Q: How does a nanobody grip a largely helical surface where oily side chains lie beside acidic ones? It has to cover the first without stranding the charges of the second away from water. The target here is a DUF1871 family protein from Acinetobacter.

Target sequence: MTQPDPAEQFILNIRQTLNHDWNPISVGNSPELQDEYDSYIDGLLDILDDENASIDALKDYLLIIENEQMGLEPDSNKAQKVAEKLWQHFERFIA

Starting nanobody: QVQLQESGGGSVQAGGSLTLSCAASGYTDLLGIMGWFRQAPGKENEGVAAILWSSGSTTYADSVKGRFTISRDNAKDTVYLRMNSLKPEDTAIYYCASLTVRERLRGEPGYWGQGTQVTVSS

In silico complex, binder last:
Amino acid sequence: MTQPDPAEQFILNIRQTLNHDWNPISVGNSPELQDEYDSYIDGLLDILDDENASIDALKDYLLIIENEQMGLEPDSNKAQKVAEKLWQHFERFIA
Amino acid sequence: QVQLQESGGGSVQAGGSLTLSCAASGYTDLLGIMGWFRQAPGKENEGVAAILWSSGSTTYADSVKGRFTISRDNAKDTVYLRMNSLKPEDTAIYYCASLTVRERLRGEPGYWGQGTQVTVSS
């Protein structure tokens, strides 16, 4: 029986979290801009494959993007919650 | 290239305990997701337990929760599977495997040991 591809679902869950929970430049709810944050997914995957992978590493990555790439004042509380949700997706993917 | 070597298999009676070891060698800079899989005669291969090498975060199949514990020893590049309250249904060849998140996303087979037999008699 064909099952949903867990790899595709994991990536979609990451994308949805970036668009709807993180959404630092307020574009994630625009249908034509659903891929605006996709360029950051590779960096998240690199963090998950790093020997020091952690919720804090995901959080720090998000904060660096907010501050250094987007020129925003970092939102540490939101970044923490987003990192925790990303980690939950990861845990389900490896289960 | 990573080489994995399992040990600790054997025969026990139901209710008994065994601990499996999986020693990694070679280029072990990135072990990624390490796990135990098992294949019983006439059955499909199934995941038993997994550990994320970096954080120590663990997951278990429902059939083994509360009885099996996966752990790691970073200094020895070794993963363990402590199996308690063994049942005849746990009889299988147990395999250790390692793959990165990106390898799993690409559907790659990863690195596998040769397997170790666990036999649980009633």

A: The site sets hydrophobic target residues such as F10, L45, L48, W87, F90, F93 and I94 alongside the acidic D42, D46, D49 and E51. Numbering runs sequentially along each chain, with no antibody scheme. All structures and effects on binding here are computed by a predictive model, not measured. Each mutant is compared with the baseline, the best design up to that point.

Q: Does I33T, in CDR1, disrupt the binder's association with the target?

A: Yes, association is predicted to suffer. The binder's I33 rests against the target's I94, whereas the mutant has no reliable placement. Threonine is smaller and more polar, so it probably makes a poorer partner for that hydrocarbon side chain.

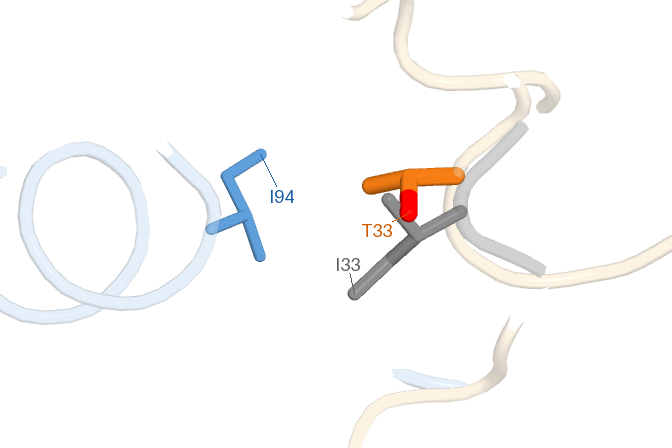
Binder edit I33T near the target's I94, with the old side chain gray, the new one orange and target residues blue. Each close-up shows one of several predicted models, with close polar atoms joined by dashes; the description keeps to bonds found in a majority of the models.

Q: Does S55K, in CDR2, improve binding, or is it a liability?

A: It's a predicted liability. The binder's S55 lies against the target's W87, and with lysine the model cannot settle on a binding arrangement. A long, charged side chain may be hard to accommodate beside that ring.

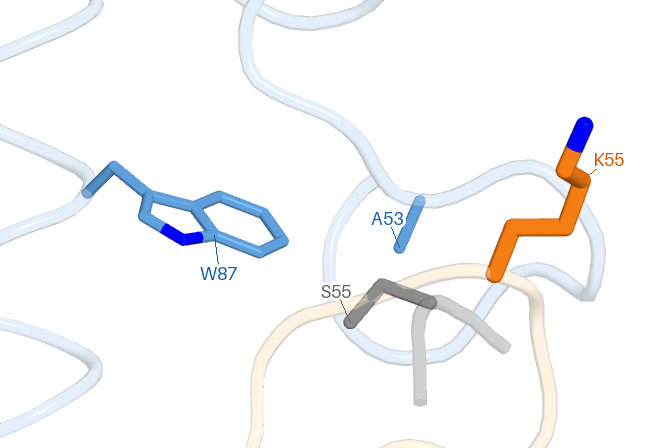
Binder edit S55K with the target's A53 and W87.

Q: After L105S, in CDR3, how well does this binder bind?

A: Less well than before, the model suggests. The binder's L105 nestles among the target's A7, F10, I11, L45 and F93. The mutant's position is uncertain, but a small, polar serine would presumably leave this greasy patch unfilled.

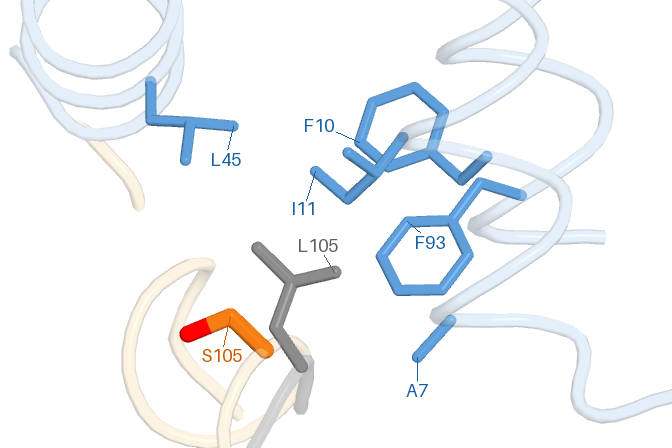
Binder edit L105S, laid onto the baseline's pose, with the target's A7, F10, I11, L45 and F93.

Q: What happens to affinity when R104E is introduced into CDR3?

A: Predicted affinity falls. The binder's R104 lies along the target's F93 and I94 and hydrogen-bonds to their backbone. The mutant yields no dependable complex. Glutamate cannot donate hydrogen bonds as arginine does, and it brings negative charge to an acidic target, either of which could matter.

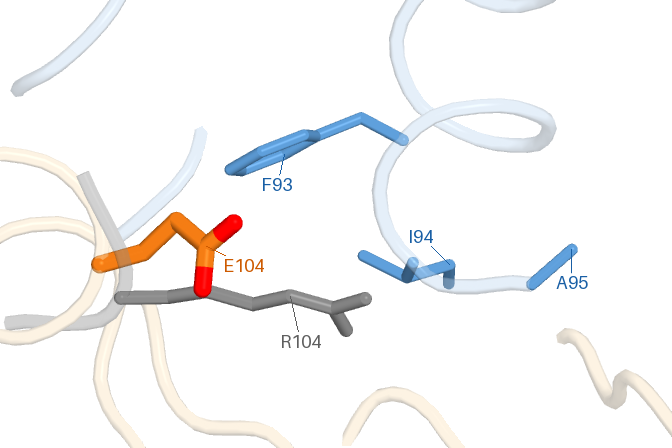
Binder edit R104E, laid onto the baseline's pose, with the target's F93, I94 and A95.

Q: Does L105Y disrupt association?

A: Yes, in the prediction it does. Leucine's fit against the target's A7, F10, I11, L45 and F93 gives way to an uncertain pose. Tyrosine is bulkier, flatter and tipped with a hydroxyl. Together with the serine result, this suggests a need for a nonpolar side chain of about leucine's size.

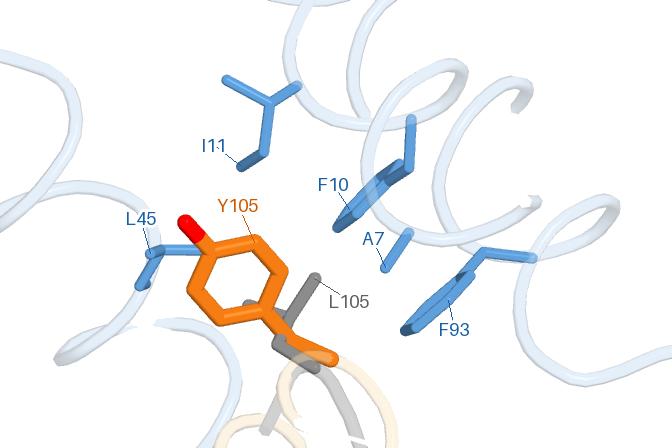
Binder edit L105Y, laid onto the baseline's pose, with the target's A7, F10, I11, L45 and F93.

Q: Is R104D an improvement or a liability?

A: A large liability, as modelled. Arginine's hold on the target's F93 and I94 again has no clear replacement, since the mutant cannot be placed with confidence. Aspartate shares glutamate's charge and is shorter still, which may explain the heavier penalty.

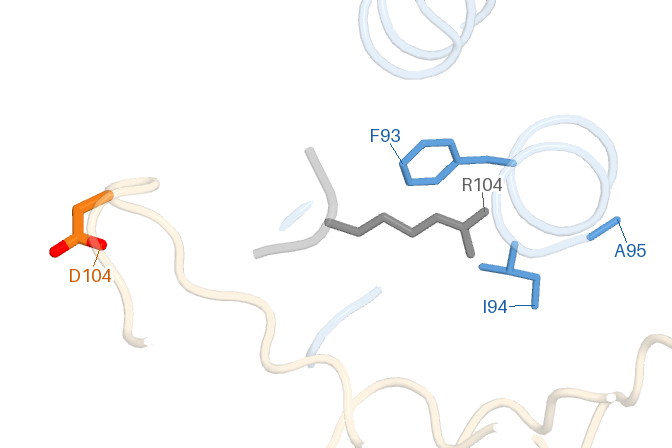
Binder edit R104D, laid onto the baseline's pose, with the target's F93, I94 and A95.

Q: How well does the binder bind after S54K, in CDR2?

A: Better than before, by prediction. Serine touches the target's E51; lysine keeps that contact and adds a hydrogen bond to the target's N52. Its reach and positive charge plausibly suit this acidic loop. Elsewhere, the binder's I33 gains the target's F90, while its R104 loses the backbone bond to F93. S54K joins the baseline.

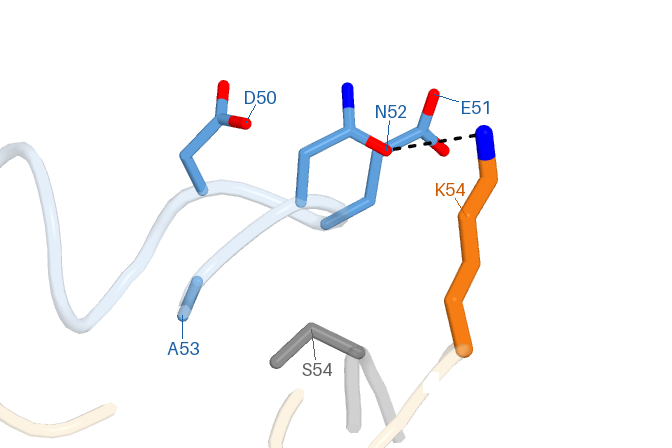
Binder edit S54K with the target's D50, E51, N52 and A53.

Q: What does T100D, in CDR3, do to affinity?

A: Computed affinity falls sharply. The binder's T100 sits against the target's D49, and the mutant has no trustworthy pose. Repulsion between neighboring carboxylates is a likely contributor.

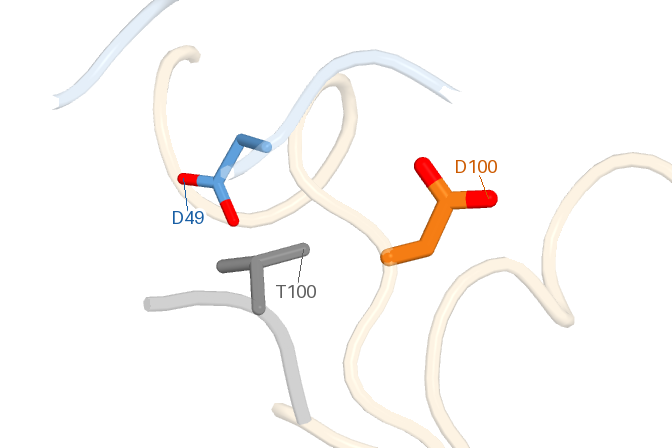
Binder edit T100D, laid onto the baseline's pose, with the target's D49.

Q: Does S57A, in CDR2, disrupt association?

A: Yes, association is expected to weaken. The binder's S57 hydrogen-bonds to the target's E91 in the starting design but has no consistent partner in this baseline, and alanine merely grazes the target's W87. The binder's R104 regains its backbone bond to F93, while its T100 loses D49. These shifts don't clearly explain the decline.

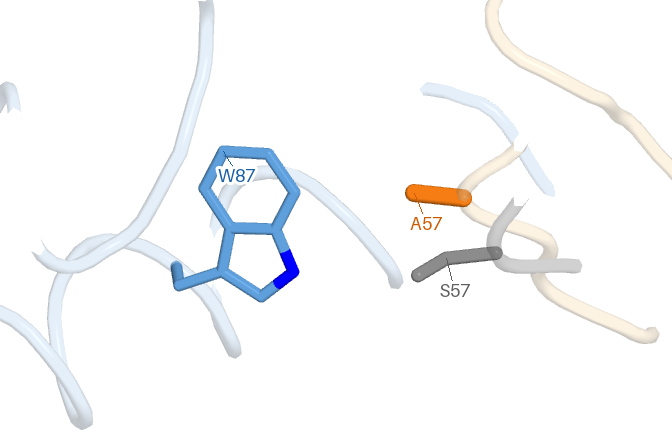
Binder edit S57A with the target's W87.

Q: Does T59I, also in CDR2, help binding or hinder it?

A: It's predicted to hinder it. The binder's T59 hydrogen-bonds to the backbone of the target's E91 and touches I94 and A95. Isoleucine leans on F90, E91 and I94 but has no hydroxyl for that bond. The binder's L52 also loses the target's I94, although its R104 recovers the bond to F93. The new nonpolar contact apparently fails to repay what is lost.

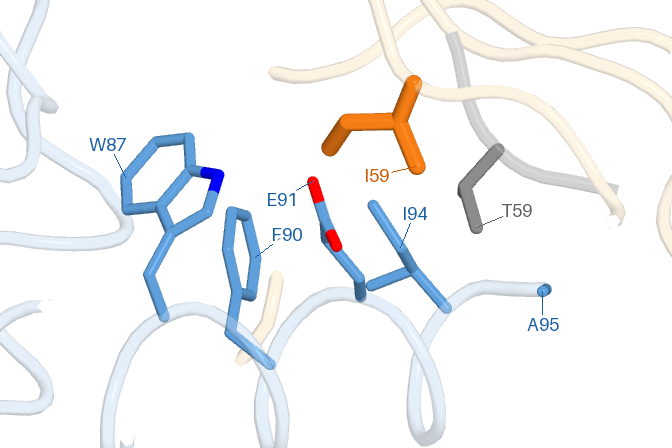
Binder edit T59I with the target's W87, F90, E91, I94 and A95.

Q: After W53I, in CDR2, how well does it bind?

A: Far less well, according to the model. The binder's W53 lies against the target's E51, and the mutant finds no convincing arrangement. That contact alone hardly explains so large a drop; the broad ring may also support the shape of the binder's loop.

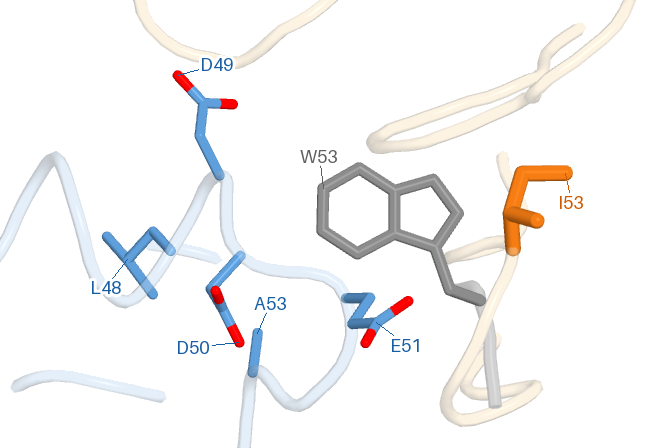
Binder edit W53I with the target's L48, D49, D50, E51 and A53.

Q: What happens to affinity with L52R, next door in CDR2?

A: Predicted affinity drops steeply. The binder's L52 fits against the target's W87, F90 and I94, while the arginine mutant's placement is unresolved. However acidic the target is overall, this spot is hydrophobic, and burying a charge here is probably costly.

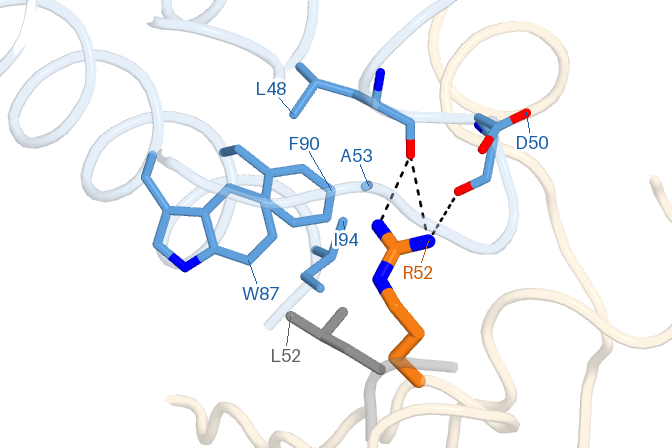
Binder edit L52R with the target's L48, D50, A53, W87, F90 and I94.

Q: Does V101L, in CDR3, disrupt association?

A: No, the prediction is that it promotes association. Valine contacts the target's L48, D49 and F90, and its backbone hydrogen-bonds to D49. Leucine keeps all this and extends to L45 and F93, apparently filling the hydrophobic surface better. The gain comes despite the binder's L52 losing I94 and its T100 losing D49. The baseline now carries S54K and V101L.

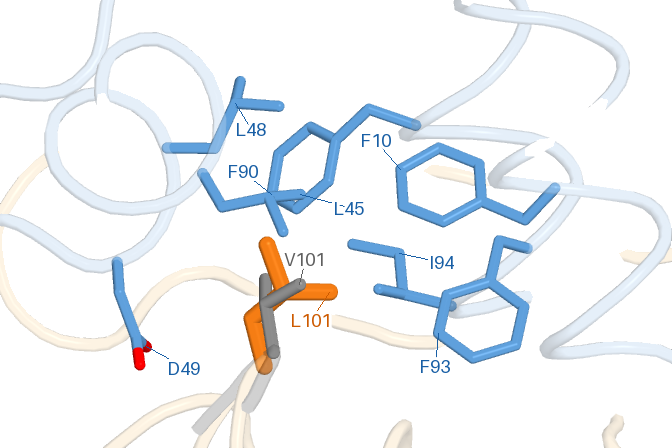
Binder edit V101L with the target's F10, L45, L48, D49, F90, F93 and I94.

Q: Does K54R improve binding, or is it a liability?

A: It's a liability in the model. In this baseline the binder's K54 touches the target's E51 and forms a salt bridge with it. Arginine does the same, and the binder's L101 even gains the target's F10. The contacts leave the result unexplained, but charge alone is evidently not enough.

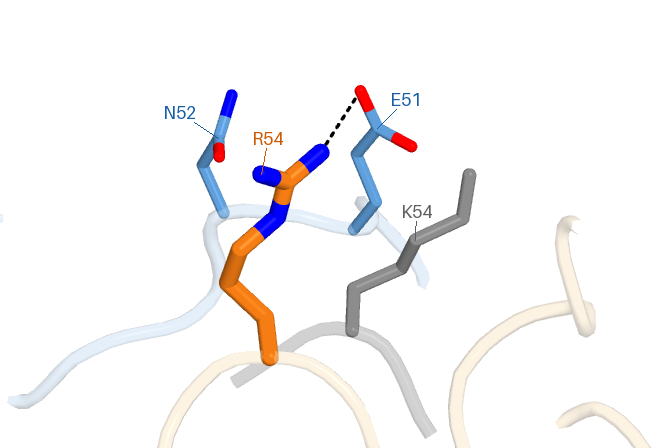
Binder edit K54R with the target's E51 and N52.

Q: How well does the binder bind after G32R, in CDR1?

A: It is expected to bind better. Glycine has no lasting contact, whereas arginine reaches the target's E51, adding positive charge near the acidic loop, which likely helps. The binder's K54 also recovers its hydrogen bond to the target's N52, its L101 gains F10, and its R102 settles against D49. G32R is carried forward with S54K and V101L.

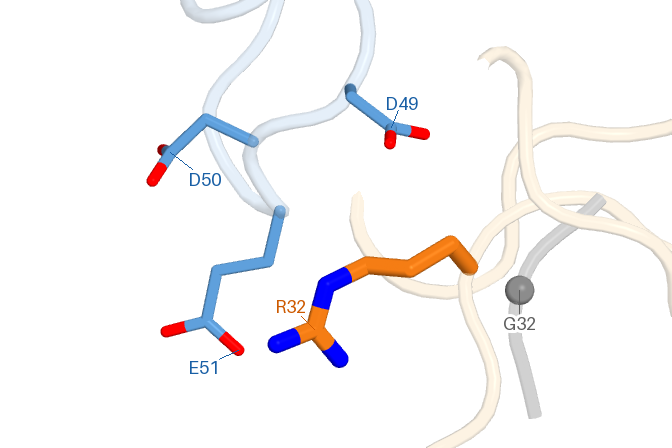
Binder edit G32R with the target's D49, D50 and E51.

Q: What happens to affinity when T100N is introduced?

A: Modelled affinity falls. Threonine and asparagine both only brush the target's D49. Elsewhere, the binder's L101 loses the target's F10 and L45, and its T59 loses the bond to E91's backbone, though its R104 regains the bond to F93. Since neutral asparagine also fares poorly, charge may be only part of aspartate's trouble here; threonine's branched shape may help position CDR3.

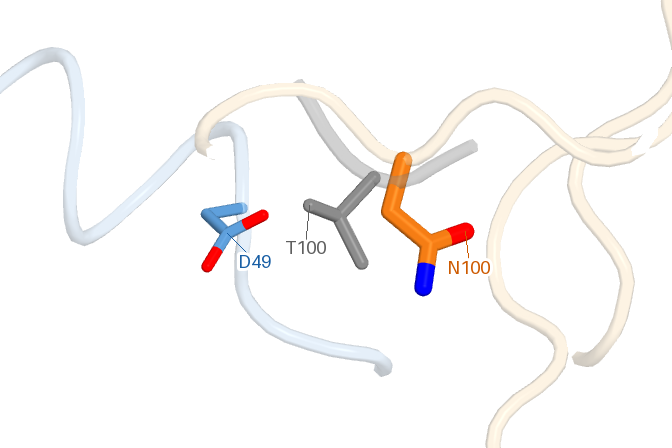
Binder edit T100N with the target's D49.

Q: Which design is best overall?

A: The one combining G32R, S54K and V101L. It is predicted to bind far better than the starting nanobody, with a confidently modelled interface.

Final nanobody: QVQLQESGGGSVQAGGSLTLSCAASGYTDLLRIMGWFRQAPGKENEGVAAILWKSGSTTYADSVKGRFTISRDNAKDTVYLRMNSLKPEDTAIYYCASLTLRERLRGEPGYWGQGTQVTVSS

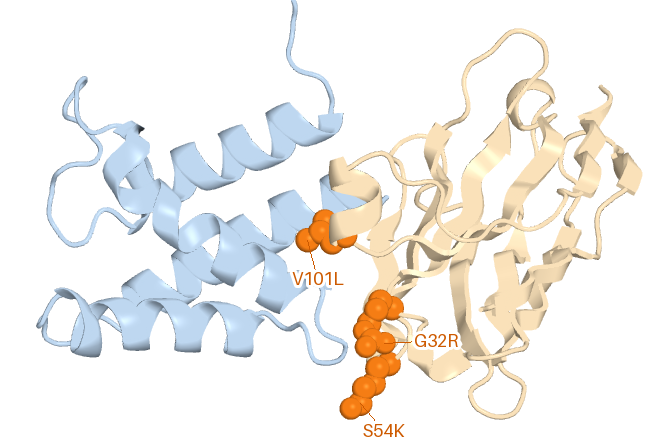
The whole final complex, with the target pale blue, the binder pale orange and side chains that differ from the start as orange spheres.

Q: What does this target want from a binder?

A: The predictions favor well-fitted nonpolar side chains on its hydrophobic surface. That means leucine at binder position 101 against the target's F10, L45, L48, F90 and F93, leucine at 105 against A7, F10, L45 and F93, leucine at 52 against W87 and F90, and isoleucine at 33 against F90 and I94.

Around that core, they favor positive charge and hydrogen-bond donors. The binder's R32 and K54 meet the target's E51, while its R104 and T59 bond to the backbone of I94 and E91 respectively. Its R102 forms salt bridges with the target's D42 and D46, though no mutant tests that position. The binder's W53, S57 and T100 also seem worth keeping.

The predictions argue against acids at binder positions 100 and 104, a small polar residue at 33 or 105, and tyrosine at 105. They also disfavor positive charge beside the target's W87, at binder positions 52 and 55. Added charge appears to pay where it faces the acidic loop, and even there the side chain matters, with lysine preferred to arginine at binder position 54.